# Fitting a nanobody to a Paenibacillus metallophosphoesterase family protein

The starting design is a nanobody that lays its CDR3 loop along a strand of its target, a metallophosphoesterase family protein from Paenibacillus. All structures and binding outcomes here are computed predictions, not measurements.

Target sequence: MTGRAGKPNRMSEEEYIGELQKLLRRNPDVLMLHQGPDVPAFGLPGHAGIRRELSAGPPLLLCCGHVHWDRPMAELDNGTQVINTDGRVLVFAAAELD

Starting nanobody: EVQLLESGGGLVQAGDSLRLSCAASGRTSSLLAMGWFRQAPGKEREFVAAIILIVDITYYADSVKGRFTISRDNAKNTVYLQMNSLKPEDTAIYYCAAHKFGEAVRLYDADGVNYWGQGTQVTVSS

Modelled complex:
């Protein structure tokens, strides 16, 4: 038996995007997510569904991590600035939250 | 809790400069951003400028872009607002504002501010 039976510990993609949509409806200027978008224009890896959701709305500042980027920041087509905090701010944010 | 203490306000003539300071004390490690709002007589508090403390990204109201600069010192507990080319329309009480870390933070809206200073008067005569 895995840790998934009767107590799902991980969100499906649909559930995760749904929670992101709830946060976006609050019209944030700064959003903090564990996982961030890809940025194909610069070859930066990430989640395409998150990119689509962010690009559909007004620009904001996103702090995220999880995936390594060879640069700390990138801008989406709608003007959203993405800060990749992997190895930089994630350590700081985890210490502050714990 | 965080306490914010502003200084640097005063009476100046149009075209002059002023520098406002805001020192934060208390649980300052909980802060994501600091900034400034202002309130002219008979008006609502309006956004002026903000800085994201972890990366020094800055934001400005359109009415002050190019004239005002927000910055902070290396200690990261004090922010400054350098106000150049002041106009009579800049006359207001200037309030330091601070935002806590959160999943979704609103910088431009006074309702998104977690901590306020007491305000410092800036008066610009023509």
């Amino acid at each position: 038996m895995t840790g998934r039976a009767g107590k799902p510990n991980r969100m499906s993609e649909e559930e995760y995007i749904g929670e992101l949509q709830k946060l976006l409806r609050r019209n944030p200027d700064v959003l903090m997510l564990h996982q961030g978008p890809d940025v194909p224009a610069f070859g930066l890896p990430g989640h395409a569904g998150i990119r689509r959701e962010l690009s559909a709305g007004p620009p904001l500042l996103l702090c995220c991590g999880h995936v390594h980027w060879d640069r700390p920041m990138a801008e989406l087509d709608n003007g959203t600035q993405v800060i990749n905090t992997d190895g930089r701010v994630l350590v700081f944010a985890a210490a502050e939250l714990d | 809790e965080v306490q914010l203490l502003e200084s640097g306000g005063g009476l100046v003539q149009a075209g002059d400069s002023l520098r406002l300071s805001c020192a934060a004390s208390g649980r300052t490690s909980s802060l994501l951003a600091m900034g400034w709002f202002r309130q002219a007589p008979g008006k609502e508090r309006e956004f002026v400028a903000a800085i994201i403390l972890i990366v020094d990204i800055t934001y400005y109201a359109d009415s002050v872009k190019g004239r005002f600069t927000i910055s902070r010192d290396n200690a990261k507990n004090t922010v400054y607002l350098q106000m150049n080319s002041l106009k009579p329309e800049d006359t207001a009480i200037y309030y330091c504002a601070a935002h806590k870390f959160g999943e979704a933070v609103r910088l431009y809206d006074a309702d998104g501010v977690n901590y306020w200073g007491q305000g410092t008067q800036v008066t610009v005569s023509s």

Numbering runs sequentially along each chain, without an antibody scheme. In CDR3, the backbone of Glu103 pairs with that of target Met32, and the backbone of Val105 with those of target Asp29 and Val30. Binder Leu107 and Tyr108 add backbone hydrogen bonds to target Asp29. In CDR1, Leu32 rests on target Val30, while Ile52, Ile54 and Val55 of CDR2 meet target Leu61, Phe92 and Ile83, respectively.

Every edit is made to the binder, and each design is compared with the parent sequence, the best one up to that point. Edits come in groups, so no outcome can be assigned to one alone.

## CDR3 along the target strand

Binder Ala104 sits against target Pro28, beside the backbone pairing of Val105. What follows from changing alanine 104 to serine and valine 105 to glycine?

Predicted binding is weaker, and the parent sequence stays. The model cannot place this design reliably, so its contacts are unknown. Serine may suit the nonpolar proline ring less well, and glycine may loosen the paired backbone.

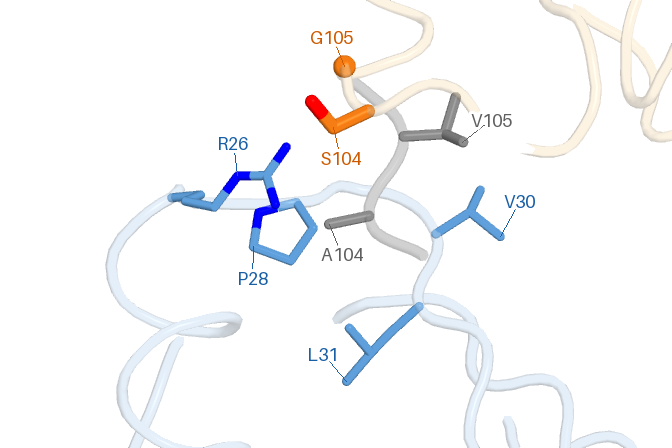
Alanine 104 to serine and valine 105 to glycine are overlaid on the parent pose, with old side chains gray, new ones orange, and target Arg26, Pro28, Val30 and Leu31 blue. Dashes in these pictures mark polar contacts in a single prediction; the text counts only contacts that most of the models share.

Binder Glu103 touches target Leu23 and, like Val105, pairs with the target strand. How does a design fare with glutamate 103 to glycine and valine 105 to glycine?

The pair is predicted to be deleterious, and no dependable pose emerges. Glycine can still make backbone hydrogen bonds, but its flexibility probably makes the loop costlier to hold in place.

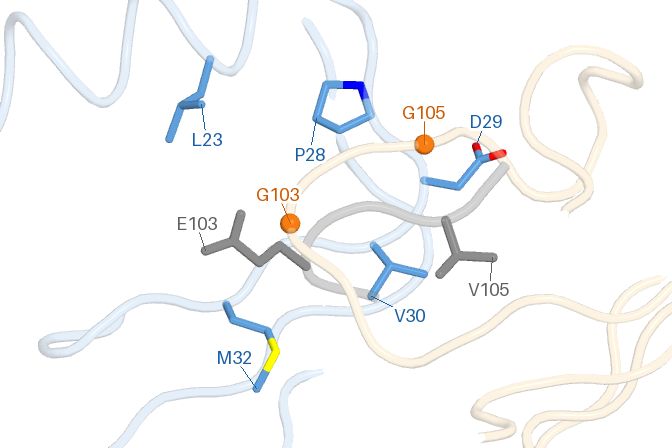
Glutamate 103 to glycine and valine 105 to glycine appear with target Leu23, Asp29, Val30 and Met32.

Binder Tyr108 lies against target Asp29, at the opposite end of the strand from Glu103. What about glutamate 103 to arginine with tyrosine 108 to leucine?

Predicted affinity is higher, and this design becomes the parent sequence. Arg103 keeps the backbone bond to target Met32 but loses the packing against target Leu23, while Leu108 makes the same contacts as tyrosine. These contacts do not explain the gain.

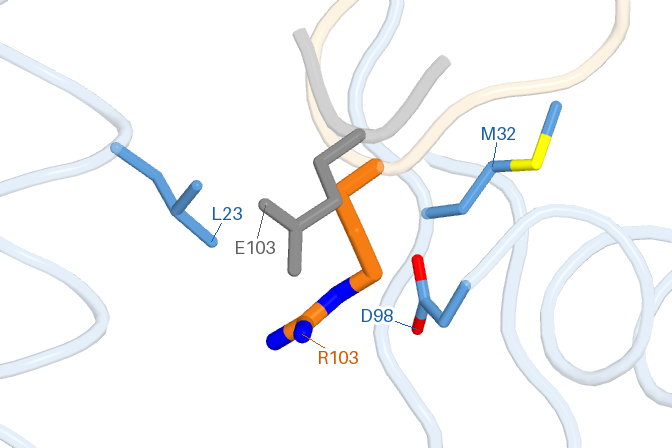
Glutamate 103 to arginine is shown with target Leu23, Met32 and Asp98.

Binder Leu107 covers target Asp29 and Val30, and Leu108 also touches that aspartate. What happens on changing both leucine 107 and leucine 108 to phenylalanine?

Predicted binding is much weaker, with no trustworthy placement. Since position 108 has already held an aromatic ring, crowding at 107 is the likelier cause.

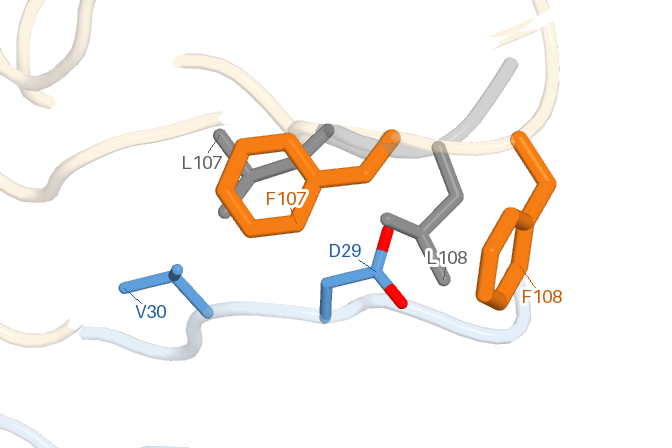
Leucines 107 and 108 to phenylalanine are overlaid on the parent pose beside target Asp29 and Val30.

Binder Ala104 meets target Pro28, Arg106 only grazes target residues 26 to 29, and Leu108 rests on target Asp29. What comes of alanine 104 to isoleucine, arginine 106 to tyrosine and leucine 108 back to tyrosine?

The combination is predicted to be beneficial, and all three edits are carried forward. Ile104 reaches target Leu23 and Arg26 as well as Pro28. Tyr106 lies against that proline and hydrogen bonds to the backbone of target Arg26, while Tyr108 keeps the existing contacts. In CDR2, Ile54 gains target Ile83, and Ile57 trades target Leu61 for Met73 and Gln81. Fuller packing around the proline plausibly contributes.

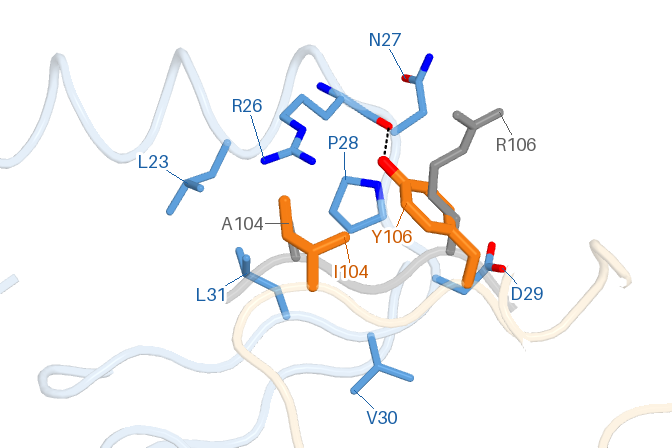
Alanine 104 to isoleucine and arginine 106 to tyrosine appear with target Leu23, Arg26, Asn27 and Pro28.

## The hydrophobic contacts of the three loops

Binder Ile54 now touches target Ile83, and Leu107 still covers target Asp29 and Val30. What is the effect of isoleucine 54 to serine with leucine 107 to asparagine?

Predicted affinity is far lower, and the pose is uncertain. Both edits put polar groups where nonpolar side chains met, which probably sacrifices hydrophobic burial.

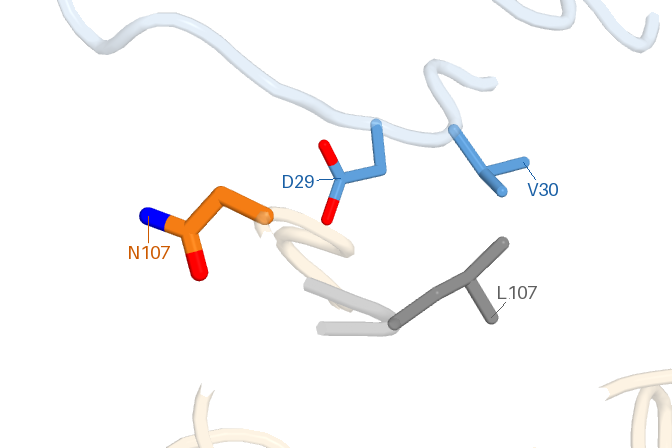
Leucine 107 to asparagine is overlaid on the parent pose near target Asp29 and Val30.

In the parent sequence, Arg103 and Ile104 both touch target Leu23, and Tyr108 meets target Asp29. How do arginine 103 to glycine, isoleucine 104 to serine and tyrosine 108 to valine fare?

They are predicted to be very harmful, leaving no reliable complex. All three side chains shrink, so lost packing and a looser loop are reasonable suspects.

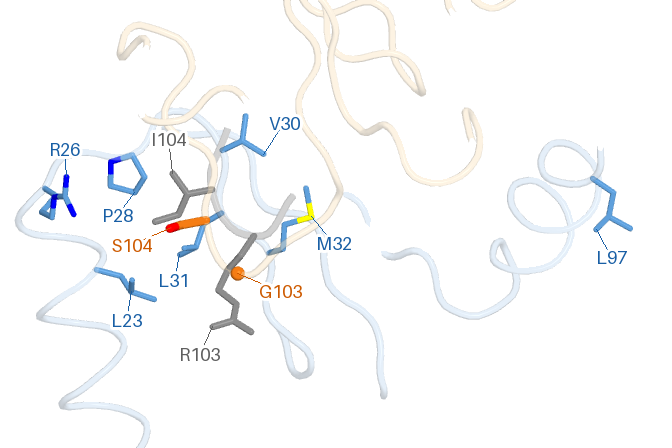
Arginine 103 to glycine and isoleucine 104 to serine are shown with target Leu23, Arg26, Pro28 and Met32.

Binder Leu32 sits on target Val30 and Met32, and binder Ile52 on target Leu61. What results from leucine 32 to tryptophan and isoleucine 52 to methionine?

The design ranks far lower and cannot be placed with confidence. Tryptophan may be too bulky here, and flexible methionine may fit less snugly than branched isoleucine.

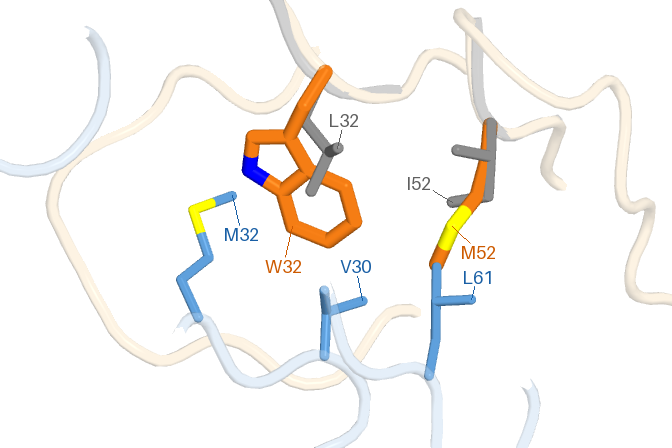
Leucine 32 to tryptophan and isoleucine 52 to methionine are overlaid on the parent pose with target Val30, Met32 and Leu61.

Binder Tyr59 just brushes target Leu61, whereas Arg103 engages target Leu23 and Met32. What about tyrosine 59 to phenylalanine with arginine 103 to tryptophan?

Predicted binding is far weaker, without a settled pose. Losing a peripheral hydroxyl seems the milder change, so suspicion falls on the rigid ring at 103.

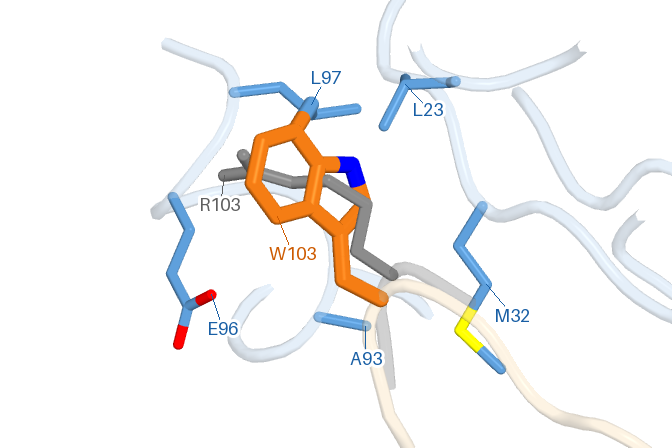
Arginine 103 to tryptophan appears with target Leu23, Met32, Glu96 and Leu97.

Suppose tyrosine 59 to phenylalanine instead accompanies leucine 32 to arginine, at the contact with target Val30 and Met32. What happens?

This pair is predicted to be strongly deleterious, and its contacts cannot be read reliably. Burying a charge against valine and methionine is likely to be costly.

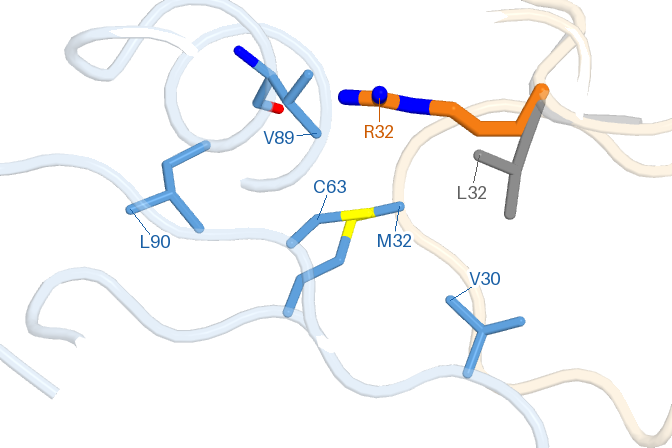
Leucine 32 to arginine is overlaid on the parent pose among target Val30, Met32, Cys63 and Leu90.

## Around target Met32

Binder Leu32 presses on target Met32, which binder Gly102 scarcely reaches. How does a design do with leucine 32 to phenylalanine and glycine 102 to leucine?

It ranks much lower, with no clear binding arrangement. Enlarging two residues near the same methionine may overcrowd it.

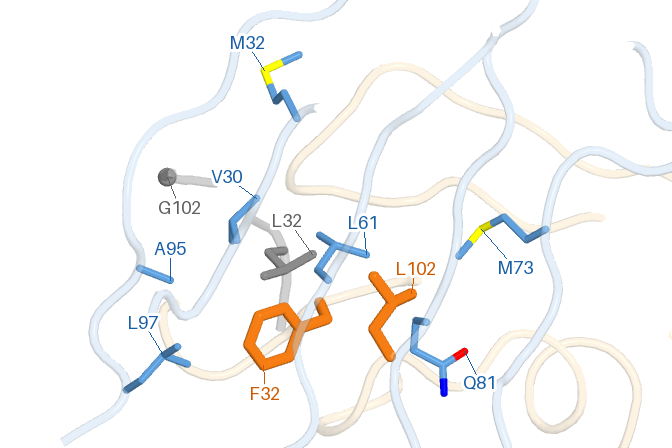
Leucine 32 to phenylalanine and glycine 102 to leucine are shown with target Val30, Met32, Leu61 and Leu97.

Binder Phe101, next to Gly102, also lies on target Met32. What follows from phenylalanine 101 to isoleucine and glycine 102 to glutamine?

The edits are predicted to be helpful and enter the parent sequence. Ile101 packs against target Leu90 and Ala94, both helical, while Gln102 only skims target Met32 and Asp98. Binder Arg103 gains target Leu31, and binder Ile57 loses target Gln81. The benefit may come from isoleucine fitting the nonpolar helical surface and the loop settling differently. Position 102 evidently need not be glycine.

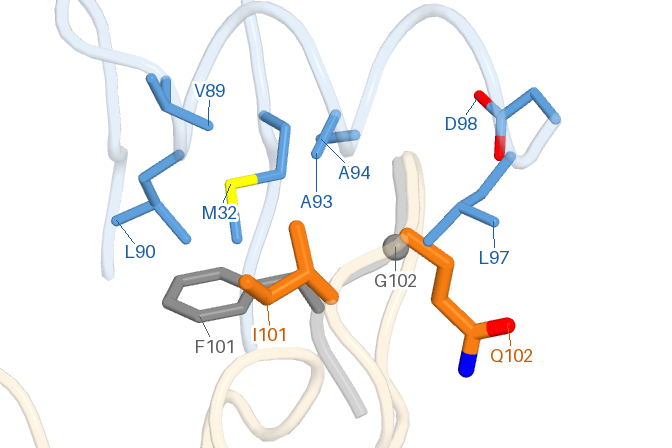
Phenylalanine 101 to isoleucine and glycine 102 to glutamine appear with target Met32, Leu90, Ala94 and Asp98.

Binder Arg103 now touches target Leu23 and Leu31, bonds to the backbone of target Met32, and forms a salt bridge with target Asp98. Binder Ile57 meets target Met73. What comes of isoleucine 57 to threonine and arginine 103 to tyrosine?

Predicted affinity is much lower, and the placement is unreliable. Tyrosine cannot form the salt bridge, and threonine offers the methionine less nonpolar surface; either could matter.

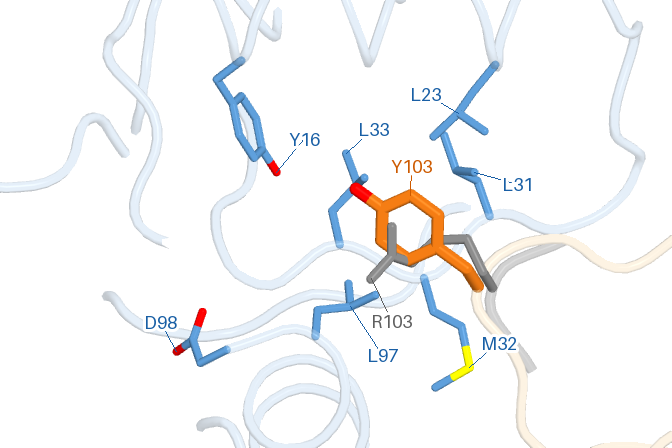
Arginine 103 to tyrosine is shown with target Leu23, Leu31, Met32 and Asp98.

## The flanks of target Asp29 and Val30

Binder Leu32 and Leu107 share target Val30. What is the effect of leucine 32 to tryptophan with leucine 107 to arginine?

The pair is predicted to be very harmful, and no firm pose is found. Added bulk and charge probably disrupt the packing around the valine.

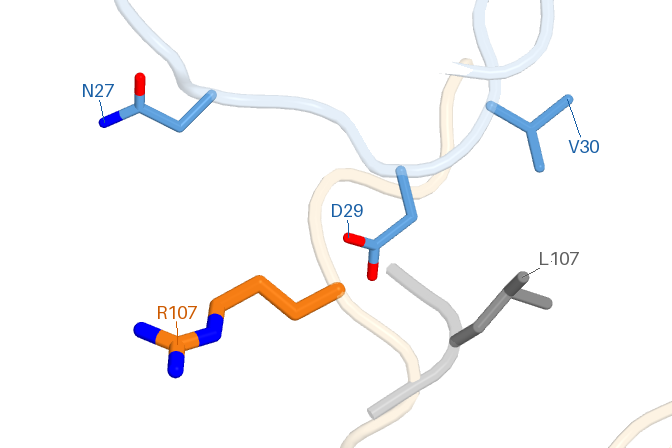
Leucine 107 to arginine is overlaid on the parent pose beside target Asn27, Asp29 and Val30.

Binder Ile52 rests on target Leu61, and Tyr108 on target Asp29. How do isoleucine 52 to glycine and tyrosine 108 to aspartate fare?

Predicted binding is much weaker, with the geometry left in doubt. Glycine removes a hydrophobic side chain, and the new aspartate may repel the target's.

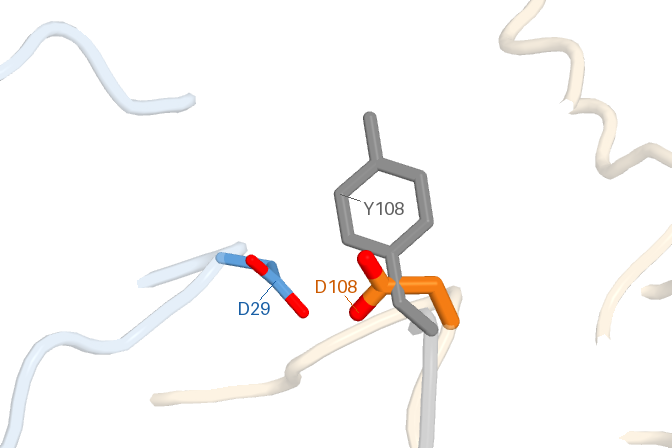
Tyrosine 108 to aspartate is overlaid on the parent pose next to target Asp29.

Binder Leu32 spans target Val30 and Met32, while Ile104 meets target Leu23, Arg26 and Pro28. What about leucine 32 to tryptophan with isoleucine 104 to tyrosine?

The design ranks far lower. Both positions keep their partners, with Trp32 adding target Cys63 and Tyr104 a hydrogen bond to target Arg26. Binder Ile101 also gains target Met32. However, Arg103 loses target Leu31 and its side-chain bond to the backbone of target Met32. The larger rings may win contacts at the expense of the neighboring fit.

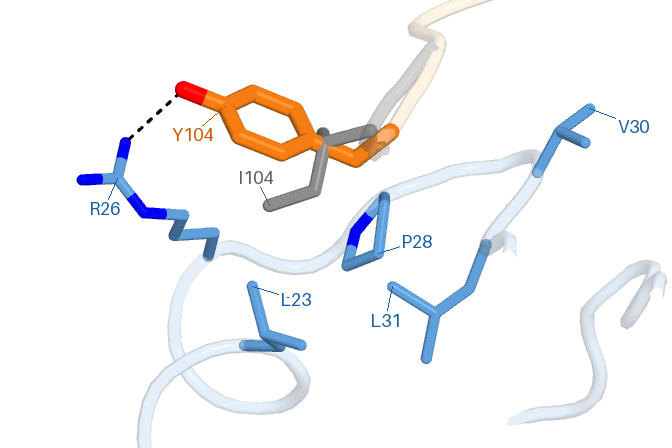
Isoleucine 104 to tyrosine appears with target Leu23, Arg26 and Pro28.

## Toward the target's C-terminus

Binder Ile101 lies on target Leu90 and Ala94, and Arg103 pairs with target Asp98. What happens with isoleucine 101 to phenylalanine and arginine 103 to glutamate, the starting residues?

Predicted affinity is lower. The pose shifts, Phe101 returns to target Met32, and Glu103 retains only target Leu23 and the backbone pairing. Losing the helical contacts and the salt bridge is a likely explanation.

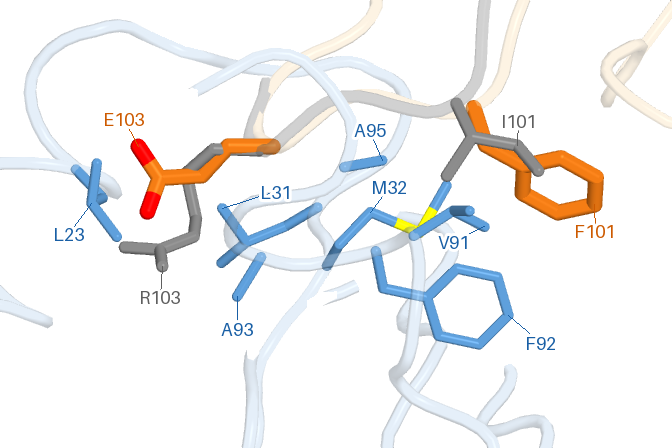
Isoleucine 101 to phenylalanine and arginine 103 to glutamate are shown with target Leu23, Leu31, Met32 and Phe92.

At those same contacts with target Leu90, Ala94 and Asp98, what results from isoleucine 101 to valine and arginine 103 to asparagine?

The edits are predicted to be strongly deleterious. Val101 touches target Met32 instead of the helical residues, and Asn103 keeps only its backbone pairing. Both side chains may be too short to reach the former partners, and asparagine also lacks the charge.

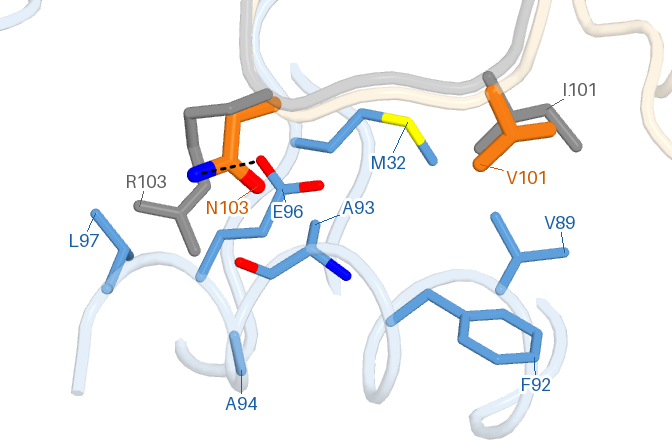
Isoleucine 101 to valine and arginine 103 to asparagine appear with target Met32, Phe92, Ala94 and Leu97.

## The whole interface

The best design carries phenylalanine 101 to isoleucine, glycine 102 to glutamine, glutamate 103 to arginine, alanine 104 to isoleucine and arginine 106 to tyrosine. Its predicted binding is far stronger than that of the starting design, and its interface is modelled with confidence.

Final nanobody: EVQLLESGGGLVQAGDSLRLSCAASGRTSSLLAMGWFRQAPGKEREFVAAIILIVDITYYADSVKGRFTISRDNAKNTVYLQMNSLKPEDTAIYYCAAHKIQRIVYLYDADGVNYWGQGTQVTVSS

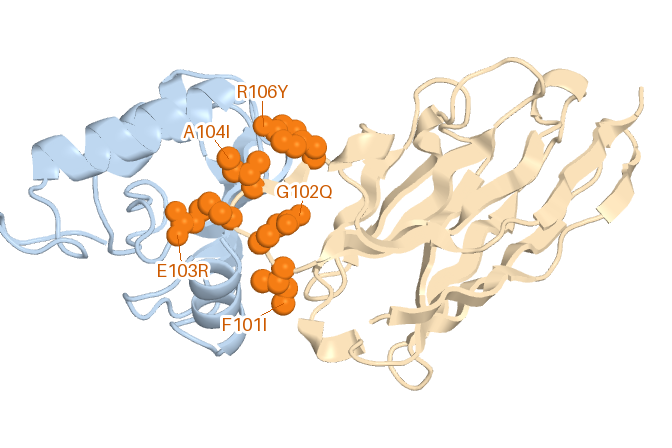
The final complex shows the target in pale blue and the binder in pale orange, with side chains that differ from the start as orange spheres.

The predictions favor a CDR3 whose backbone, at positions 103, 105, 107 and 108, hydrogen bonds to target Asp29, Val30 and Met32. Around that core, they favor isoleucine at 101 for target Leu90 and Ala94, and a long, positive arginine at 103 within reach of target Asp98. Isoleucine at 104 and tyrosine at 106 cover target Arg26 and Pro28. Leucines at 32 and 107 suit target Val30, and branched hydrophobic residues at 52, 54, 55 and 57 suit the patch formed by target Leu61, Met73 and Ile83. Position 108 appears to accept tyrosine or leucine.

Although no edit is tested alone, the predictions disfavor designs with aromatic or charged replacements for binder Leu32 and Leu107, glycine in the paired backbone, or large rings at 103 and 104. They also disfavor small or polar residues at the hydrophobic contacts, and an acid facing target Asp29.